Substitutions in a nanobody against ribosomal protein uS10

Target, small ribosomal subunit protein uS10: MATKKIRIRLKAYEHRILDAAAEKIVETAKRTNAEVSGPIPLPTDRSVYTVIRATHKYKDSREQFEMRTHKRLIDIIEPTQKTVDSLMKLDLPSGVNIEIKL

Starting nanobody (VHH): EVQLVESGGGVVQPGRSLRLSCAASGFTFSSYAMHWVRQAPGKGLEWIGNIRRSGGTLYNPSLKSLVTISRDDSTNTLYLQMNSLRAEDTAIYYCARNKDPEYVSIGKNLDLDSWGKGTLVTVSS

The predicted pose of the binder on its target:
């Protein structure tokens, strides 16, 4: 079965490591003679968490923090088996999720 | 309620083969990619591989020659075939559901939304 396109979605909480991972994927695809489209930013997901701490010595406090999931989309056109094998071996930064759609 | 129940674990001798099963319920099994993950004593989680809705598989390169993942959508069952077992394959083996129906996680940082309780495999002489 011939694979015409691999669509890759990258997710991370930090855009810097996400962009570094995207660059590695693009380089890997190009080294294996596959055509690349992207990276394209996708909408950022947001989660807000409230942490309540009971304190007897300090002030009673509530902390809110926001977790943003940054996303990038990369299409690899006409990948070879070598392209797929290389992507599976790629050492990406901690905290980056890589997902594929074939 | 999503449930995943692994079975088939136990004590086996080195060099033998073992097939693990994962019975799925509470969701449309045929619509999800599924994963096997293991954890050896004192170590972190190690991704074994996944199987997509289409039946296509991807494996951890370090384990690719030793494992085969399959699924039977008619019985809602995921399988892991392991061959030529070694002492280092001693671990708790988990099945897990890929969170996204379309995008399937690979590698070390997996986005999995449901896990089984695991089944222990001990490989000893």

The site centered on the target's last strand, N97 to K101, and the terminal L102. Beside it lay a strand carrying R7 and R9, a helix bearing M88, and a loop including D91 and V96. The nanobody's CDR3 ran along the last strand, pairing backbone to backbone, while CDR2 and framework residues met the helix.

Numbering is sequential along each chain and follows no antibody scheme, and all substitutions were in the binder. Every structure and binding outcome here was computed, and none was measured.

1. V104N changed a CDR3 valine whose backbone hydrogen-bonded to that of target I100. In the predictions, it appeared to compromise binding severely. No reliable pose emerged. Asparagine has the same backbone groups, so the loss may reflect a need for valine's compact, nonpolar, strand-favoring side chain. The starting sequence remained the working design.

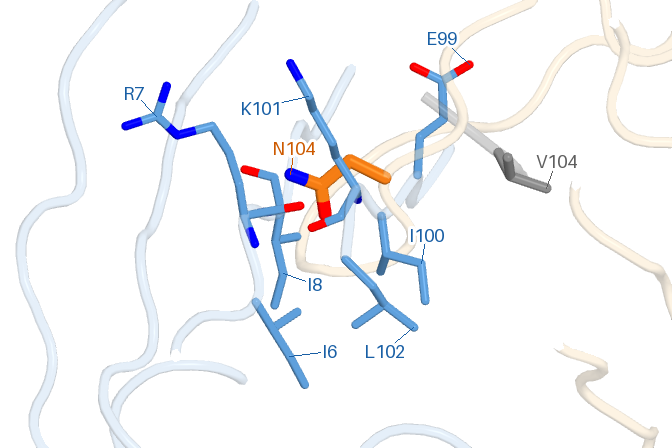
V104N overlaid on the earlier pose, with the old side chain gray, the new one orange, and target residues including I100 and L102 blue. Dashes in these pictures mark polar contacts in a single prediction; the text follows the consensus of the predictions, so the two can differ.

2. L58W, Y103W and D111N came together. In CDR2, L58 touched target M88 and I100. In CDR3, Y103 lay against target R7, R9, E99 and K101, while D111 formed a salt bridge with target K11 but sat near the like-charged E99. With these substitutions, predicted binding improved, and the mutant became the working design. W58 additionally reached target L102, W103 added I8 and I100, and N111 hydrogen-bonded to E99. Binder N109 gained a hydrogen bond to the target's S94 backbone, while the salt bridges from binder positions 111 to K11 and 100 to R9 disappeared. Broader aromatic packing and relief of charge repulsion plausibly outweighed those losses, though no single substitution could be credited.

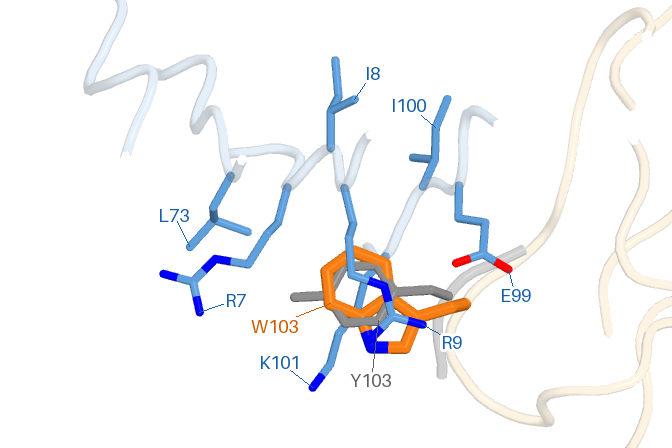
Y103W among target R7, I8, R9, E99, I100 and K101.

3. Y59V, W103F and V104H altered a CDR2 tyrosine that grazed target M88, the tryptophan spanning the two target strands, and the valine paired with target I100. In this binder, the combination sharply reduced predicted binding. The complex could not be modelled with confidence. Losing V104 may have sufficed, as in mutant 1, but the effects were not separable.

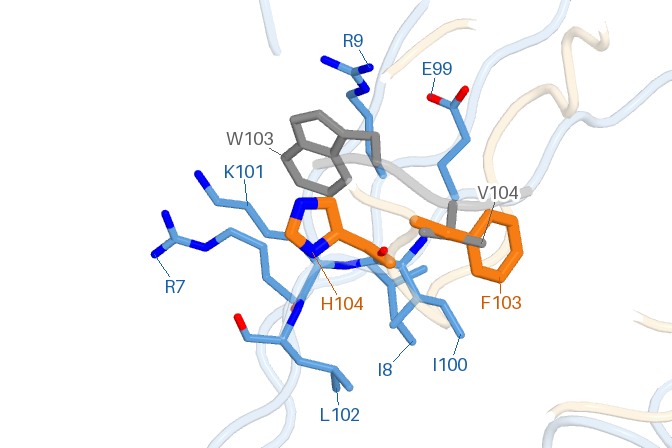
W103F and V104H overlaid on the earlier pose, near target R7 to R9 and E99 to L102.

4. W58Y, W103V and N109S replaced the tryptophan on target M88, I100 and L102, the tryptophan across the strands, and a CDR3 asparagine lying along target S94 to N97. The mutant's modelled grip loosened greatly. It had no dependable placement. Shrinking all three side chains probably removed too much contact surface.

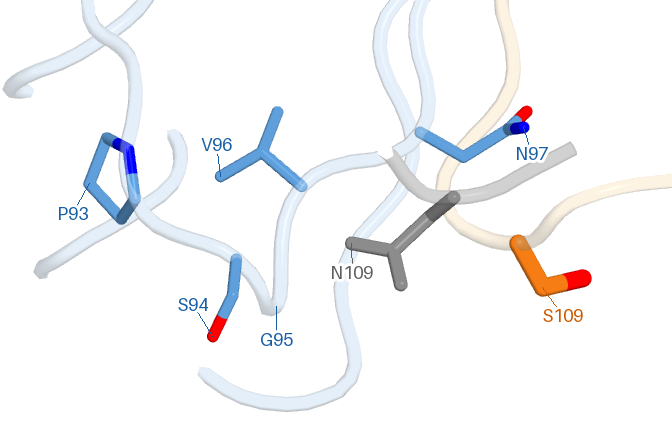
N109S overlaid on the earlier pose, beside target P93 to N97.

5. Y59A, V104T and S105D changed the tyrosine near target M88, the valine bonded to I100, and a CDR3 serine that brushed target N97 to E99. By the computation, binding appeared badly compromised. No trustworthy pose was found. Threonine kept valine's branching but added polarity, and aspartate may have been repelled by target E99; neither explanation was tested alone.

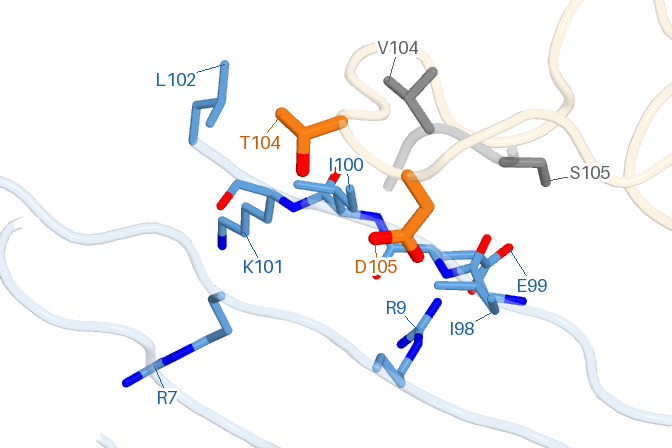
S105D and V104T overlaid on the earlier pose, with target R7, R9 and I98 to L102.

6. N111S shortened the CDR3 residue that hydrogen-bonded to target E99. For this substitution, computed binding improved, and the mutant became the working design. S111 kept the bond to E99 and added one to target N97. Its small hydroxyl side chain probably fitted between these polar neighbors better than the longer amide.

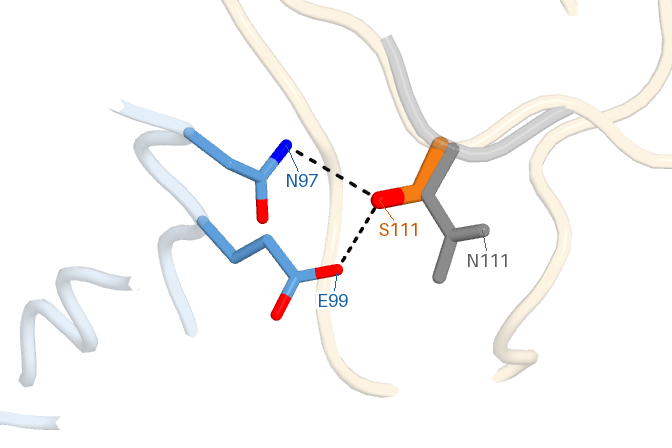
N111S beside target N97 and E99.

7. Y59F removed the hydroxyl from the tyrosine at the edge of target M88. In this binder, it did not appreciably alter predicted binding, and it was not carried forward. F59 made the same marginal contact, suggesting that the hydroxyl contributed little.

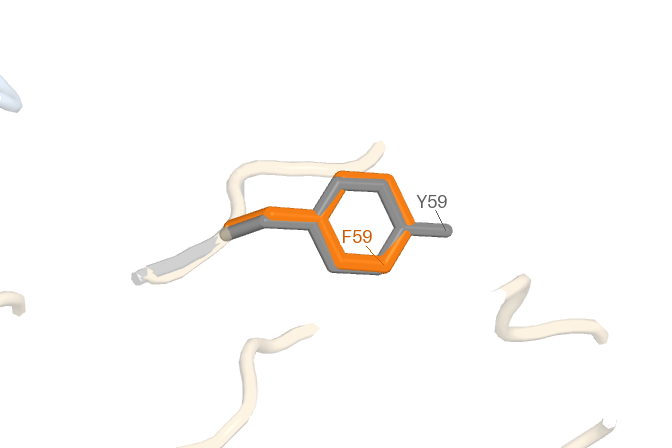
Y59F, with no target residue near enough to be drawn.

8. E102K, V104G and N109S replaced a CDR3 glutamate salt-bridged to target K101, the valine paired with I100, and the asparagine against target V96 and N97. The predicted grip loosened drastically. The binding geometry was left uncertain. Lysine would face a like charge and glycine could make the paired strand too flexible, so several causes were plausible.

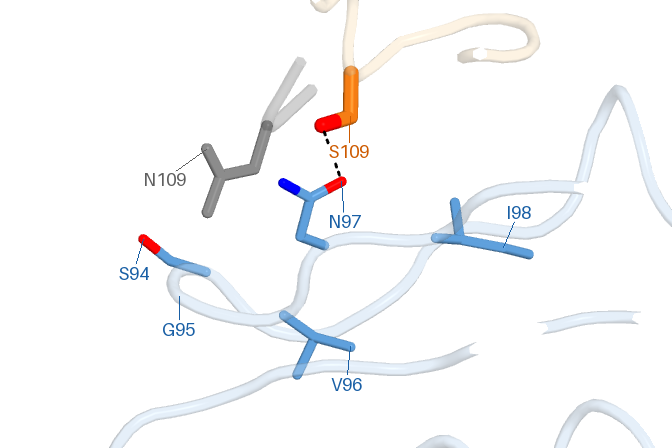
N109S with target S94 to I98.

9. N109I changed only the asparagine that rested on target V96 and N97 and bonded through its backbone to N97. In the model, it appeared to weaken binding greatly. I109 retained that backbone bond and touched target G95 and N97. So modest a shift did not explain the loss, though a branched, nonpolar side chain may suit this loop poorly.

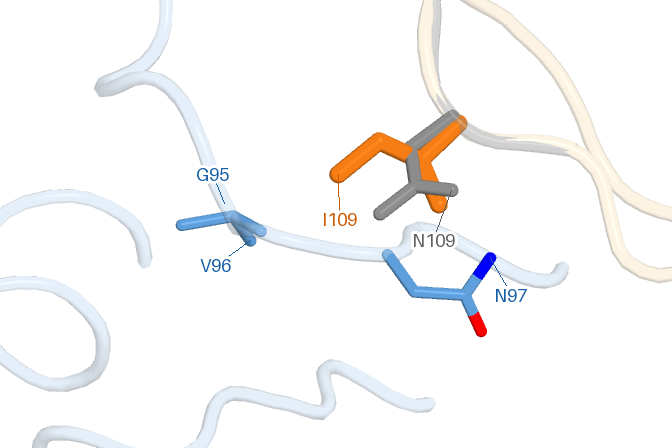
N109I near target G95, V96 and N97, with the old binder overlaid on the new pose.

10. N109T put a small polar residue in place of that same asparagine on target V96 and N97. Here, predicted binding suffered heavily. T109 touched both and hydrogen-bonded to the V96 backbone, but lacked the backbone bond to N97. Elsewhere, binder D100 regained its bridge to target R9, and binder E102 and V104 engaged target L102. Meanwhile W58 left L102, E102 lost its packing against target K101, and S111 lost its bond to E99. Branching at 109, shared with isoleucine, may have disturbed how CDR3 sat.

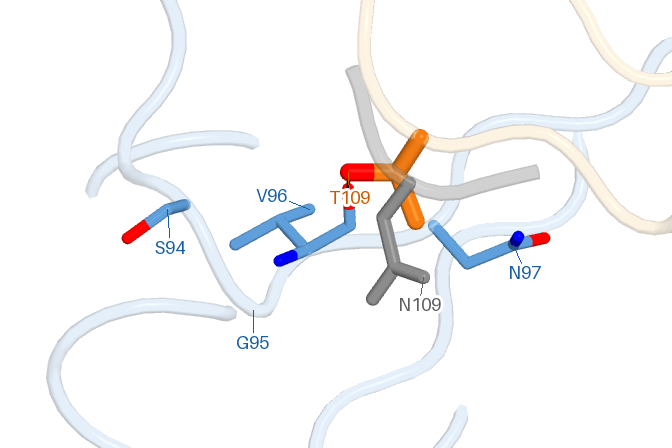
N109T beside target S94 to N97.

11. W103E, V104R and N109F replaced the CDR3 residues that covered the target's two strands, paired with I100 and met N97, respectively. In this binder, they greatly reduced modelled binding. No convincing complex resulted. Charges at two nonpolar positions and a bulky ring by the target loop could each have contributed.

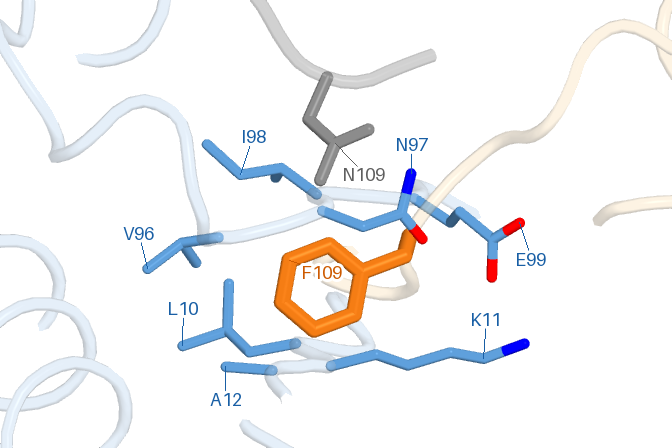
N109F overlaid on the earlier pose, near target K11 and V96 to E99.

12. W103N exchanged the tryptophan lying over target R7 to R9 and E99 to K101. The mutant's computed grip became far looser. It could not be placed reliably. This single change suggested that the broad ring mattered, probably because it could lie against the long arginine and lysine side chains as a short amide could not.

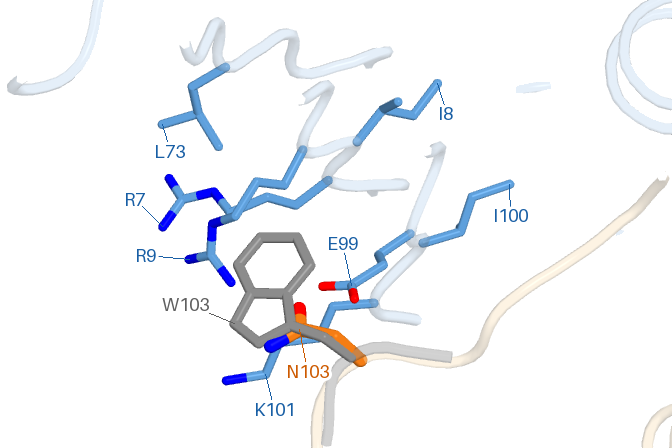
W103N among target R7 to R9, L73 and E99 to K101.

13. S111F replaced the serine hydrogen-bonded to target N97 and E99. According to the prediction, it appeared to impair binding severely. F111 contacted target K11, N97 and E99 but made neither hydrogen bond. Covering polar groups without offering them partners was the likely cost.

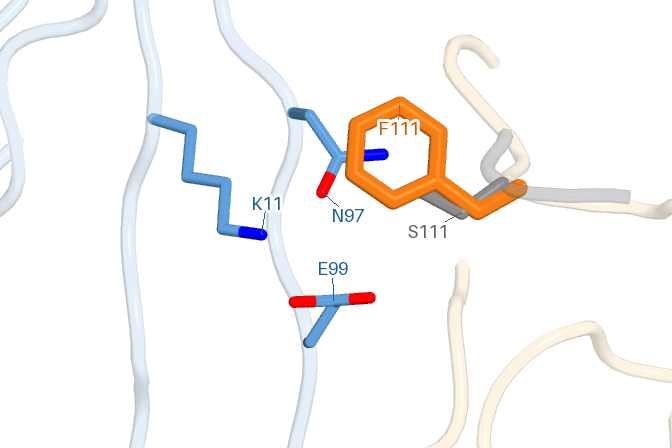
S111F with target K11, N97 and E99.

14. W103L, N109D and S111T changed the strand-spanning tryptophan, the asparagine on target V96 and N97, and the serine bonded to N97 and E99. With this set, expected binding suffered greatly. No pose was credible. Lost aromatic surface, an added negative charge or crowding at 111 might have been responsible.

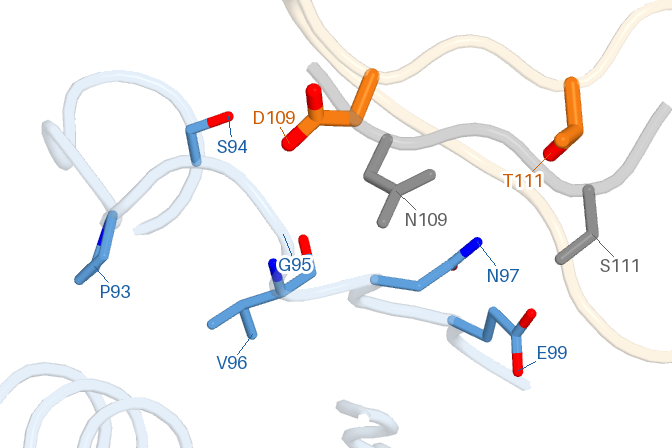
N109D and S111T near target P93 to N97 and E99.

15. W58S, L110S and S111M altered the tryptophan against target M88, I100 and L102, a CDR3 leucine skimming N97, and the serine bonded to N97 and E99. In this binder, they cut predicted binding steeply. The model settled on no clear arrangement. Losing hydrophobic cover at 58 and the hydroxyl at 111 were both plausible causes.

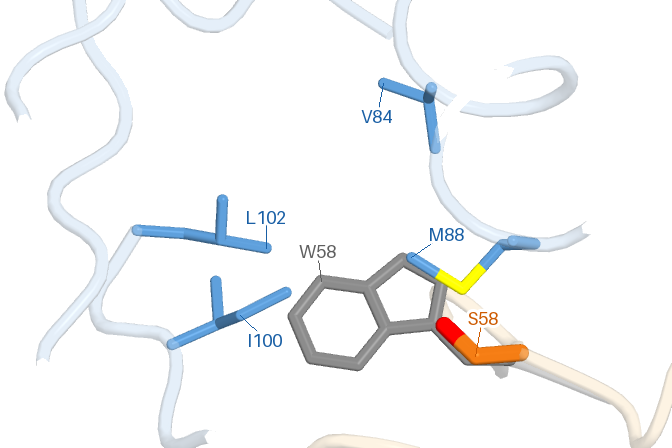
W58S with target V84, M88, I100 and L102.

16. S105I enlarged the serine that lightly touched target N97, I98 and E99. The modelled grip slackened greatly. I105 itself only grazed I98 and E99, but binder N109 lost its contact with target V96 and its backbone bond to N97, and S111 also lost its bond to N97. The extra bulk probably displaced the neighboring part of CDR3.

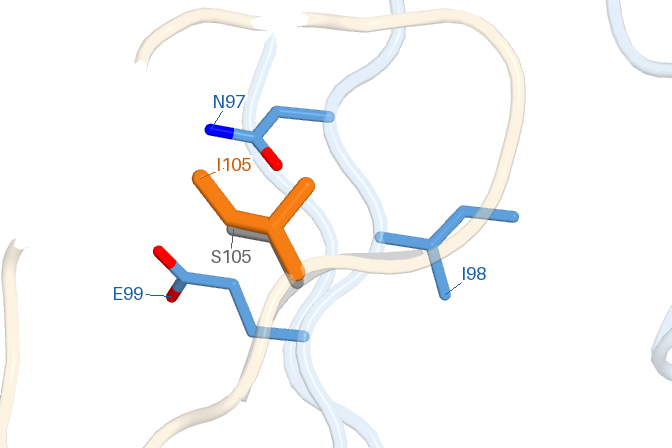
S105I beside target N97, I98 and E99.

17. R52K, L110I and S111G changed a CDR2 arginine against target L102, the leucine near N97, and the serine bonded to N97 and E99. As computed, they appeared to compromise binding heavily. K52 still touched L102 and I110 settled against N97, but G111 made no stable contact. Binder W58 shifted from target L102 to V84, while E102 and V104 engaged L102. Binder K108 lost its salt bridge to target D91, and N109 lost contact with V96. Removing the serine's hydrogen bonds may have let the loop shift, though this was not isolated.

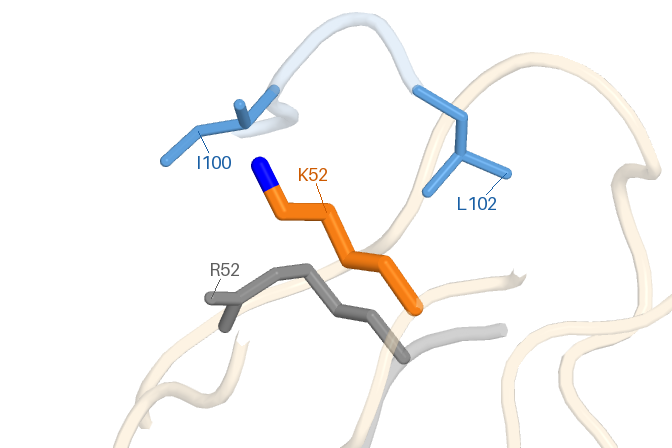
R52K near target I100 and L102.

The best design overall was mutant 6, which carried L58W, Y103W and D111S relative to the start and was predicted to bind better, with a confidently modelled interface.

Final sequence: EVQLVESGGGVVQPGRSLRLSCAASGFTFSSYAMHWVRQAPGKGLEWIGNIRRSGGTWYNPSLKSLVTISRDDSTNTLYLQMNSLRAEDTAIYYCARNKDPEWVSIGKNLSLDSWGKGTLVTVSS

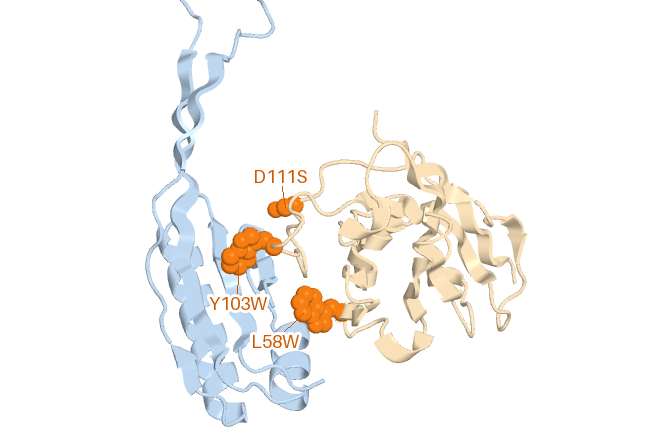
The final complex, with the target pale blue, the binder pale orange, and side chains that differ from the start as orange spheres.

The predictions favored a CDR3 that paired with the target's last strand, through backbone bonds from binder V104 to target I100 and from binder I106 to target I98. Around that pairing they favored large aromatics: W103 across the two strands, and W58 on the hydrophobic patch of target M88, I100 and L102, although the two tryptophans were introduced together. Near target N97 they favored compact polar side chains, asparagine at 109 and serine at 111, with a small residue at 105. Salt bridges from binder K64, E102 and K108 to target D85, K101 and D91, respectively, completed the modelled interface but were not tested individually.

The predictions argued against asparagine at 103 or 104, the branched isoleucine or threonine at 109, and bulky hydrophobic residues at 105 or 111. Every mutant that replaced V104 fared far worse. Light contact was no guarantee that a position could change freely: Y59 tolerated losing its hydroxyl, whereas isoleucine at 105 carried a large predicted cost.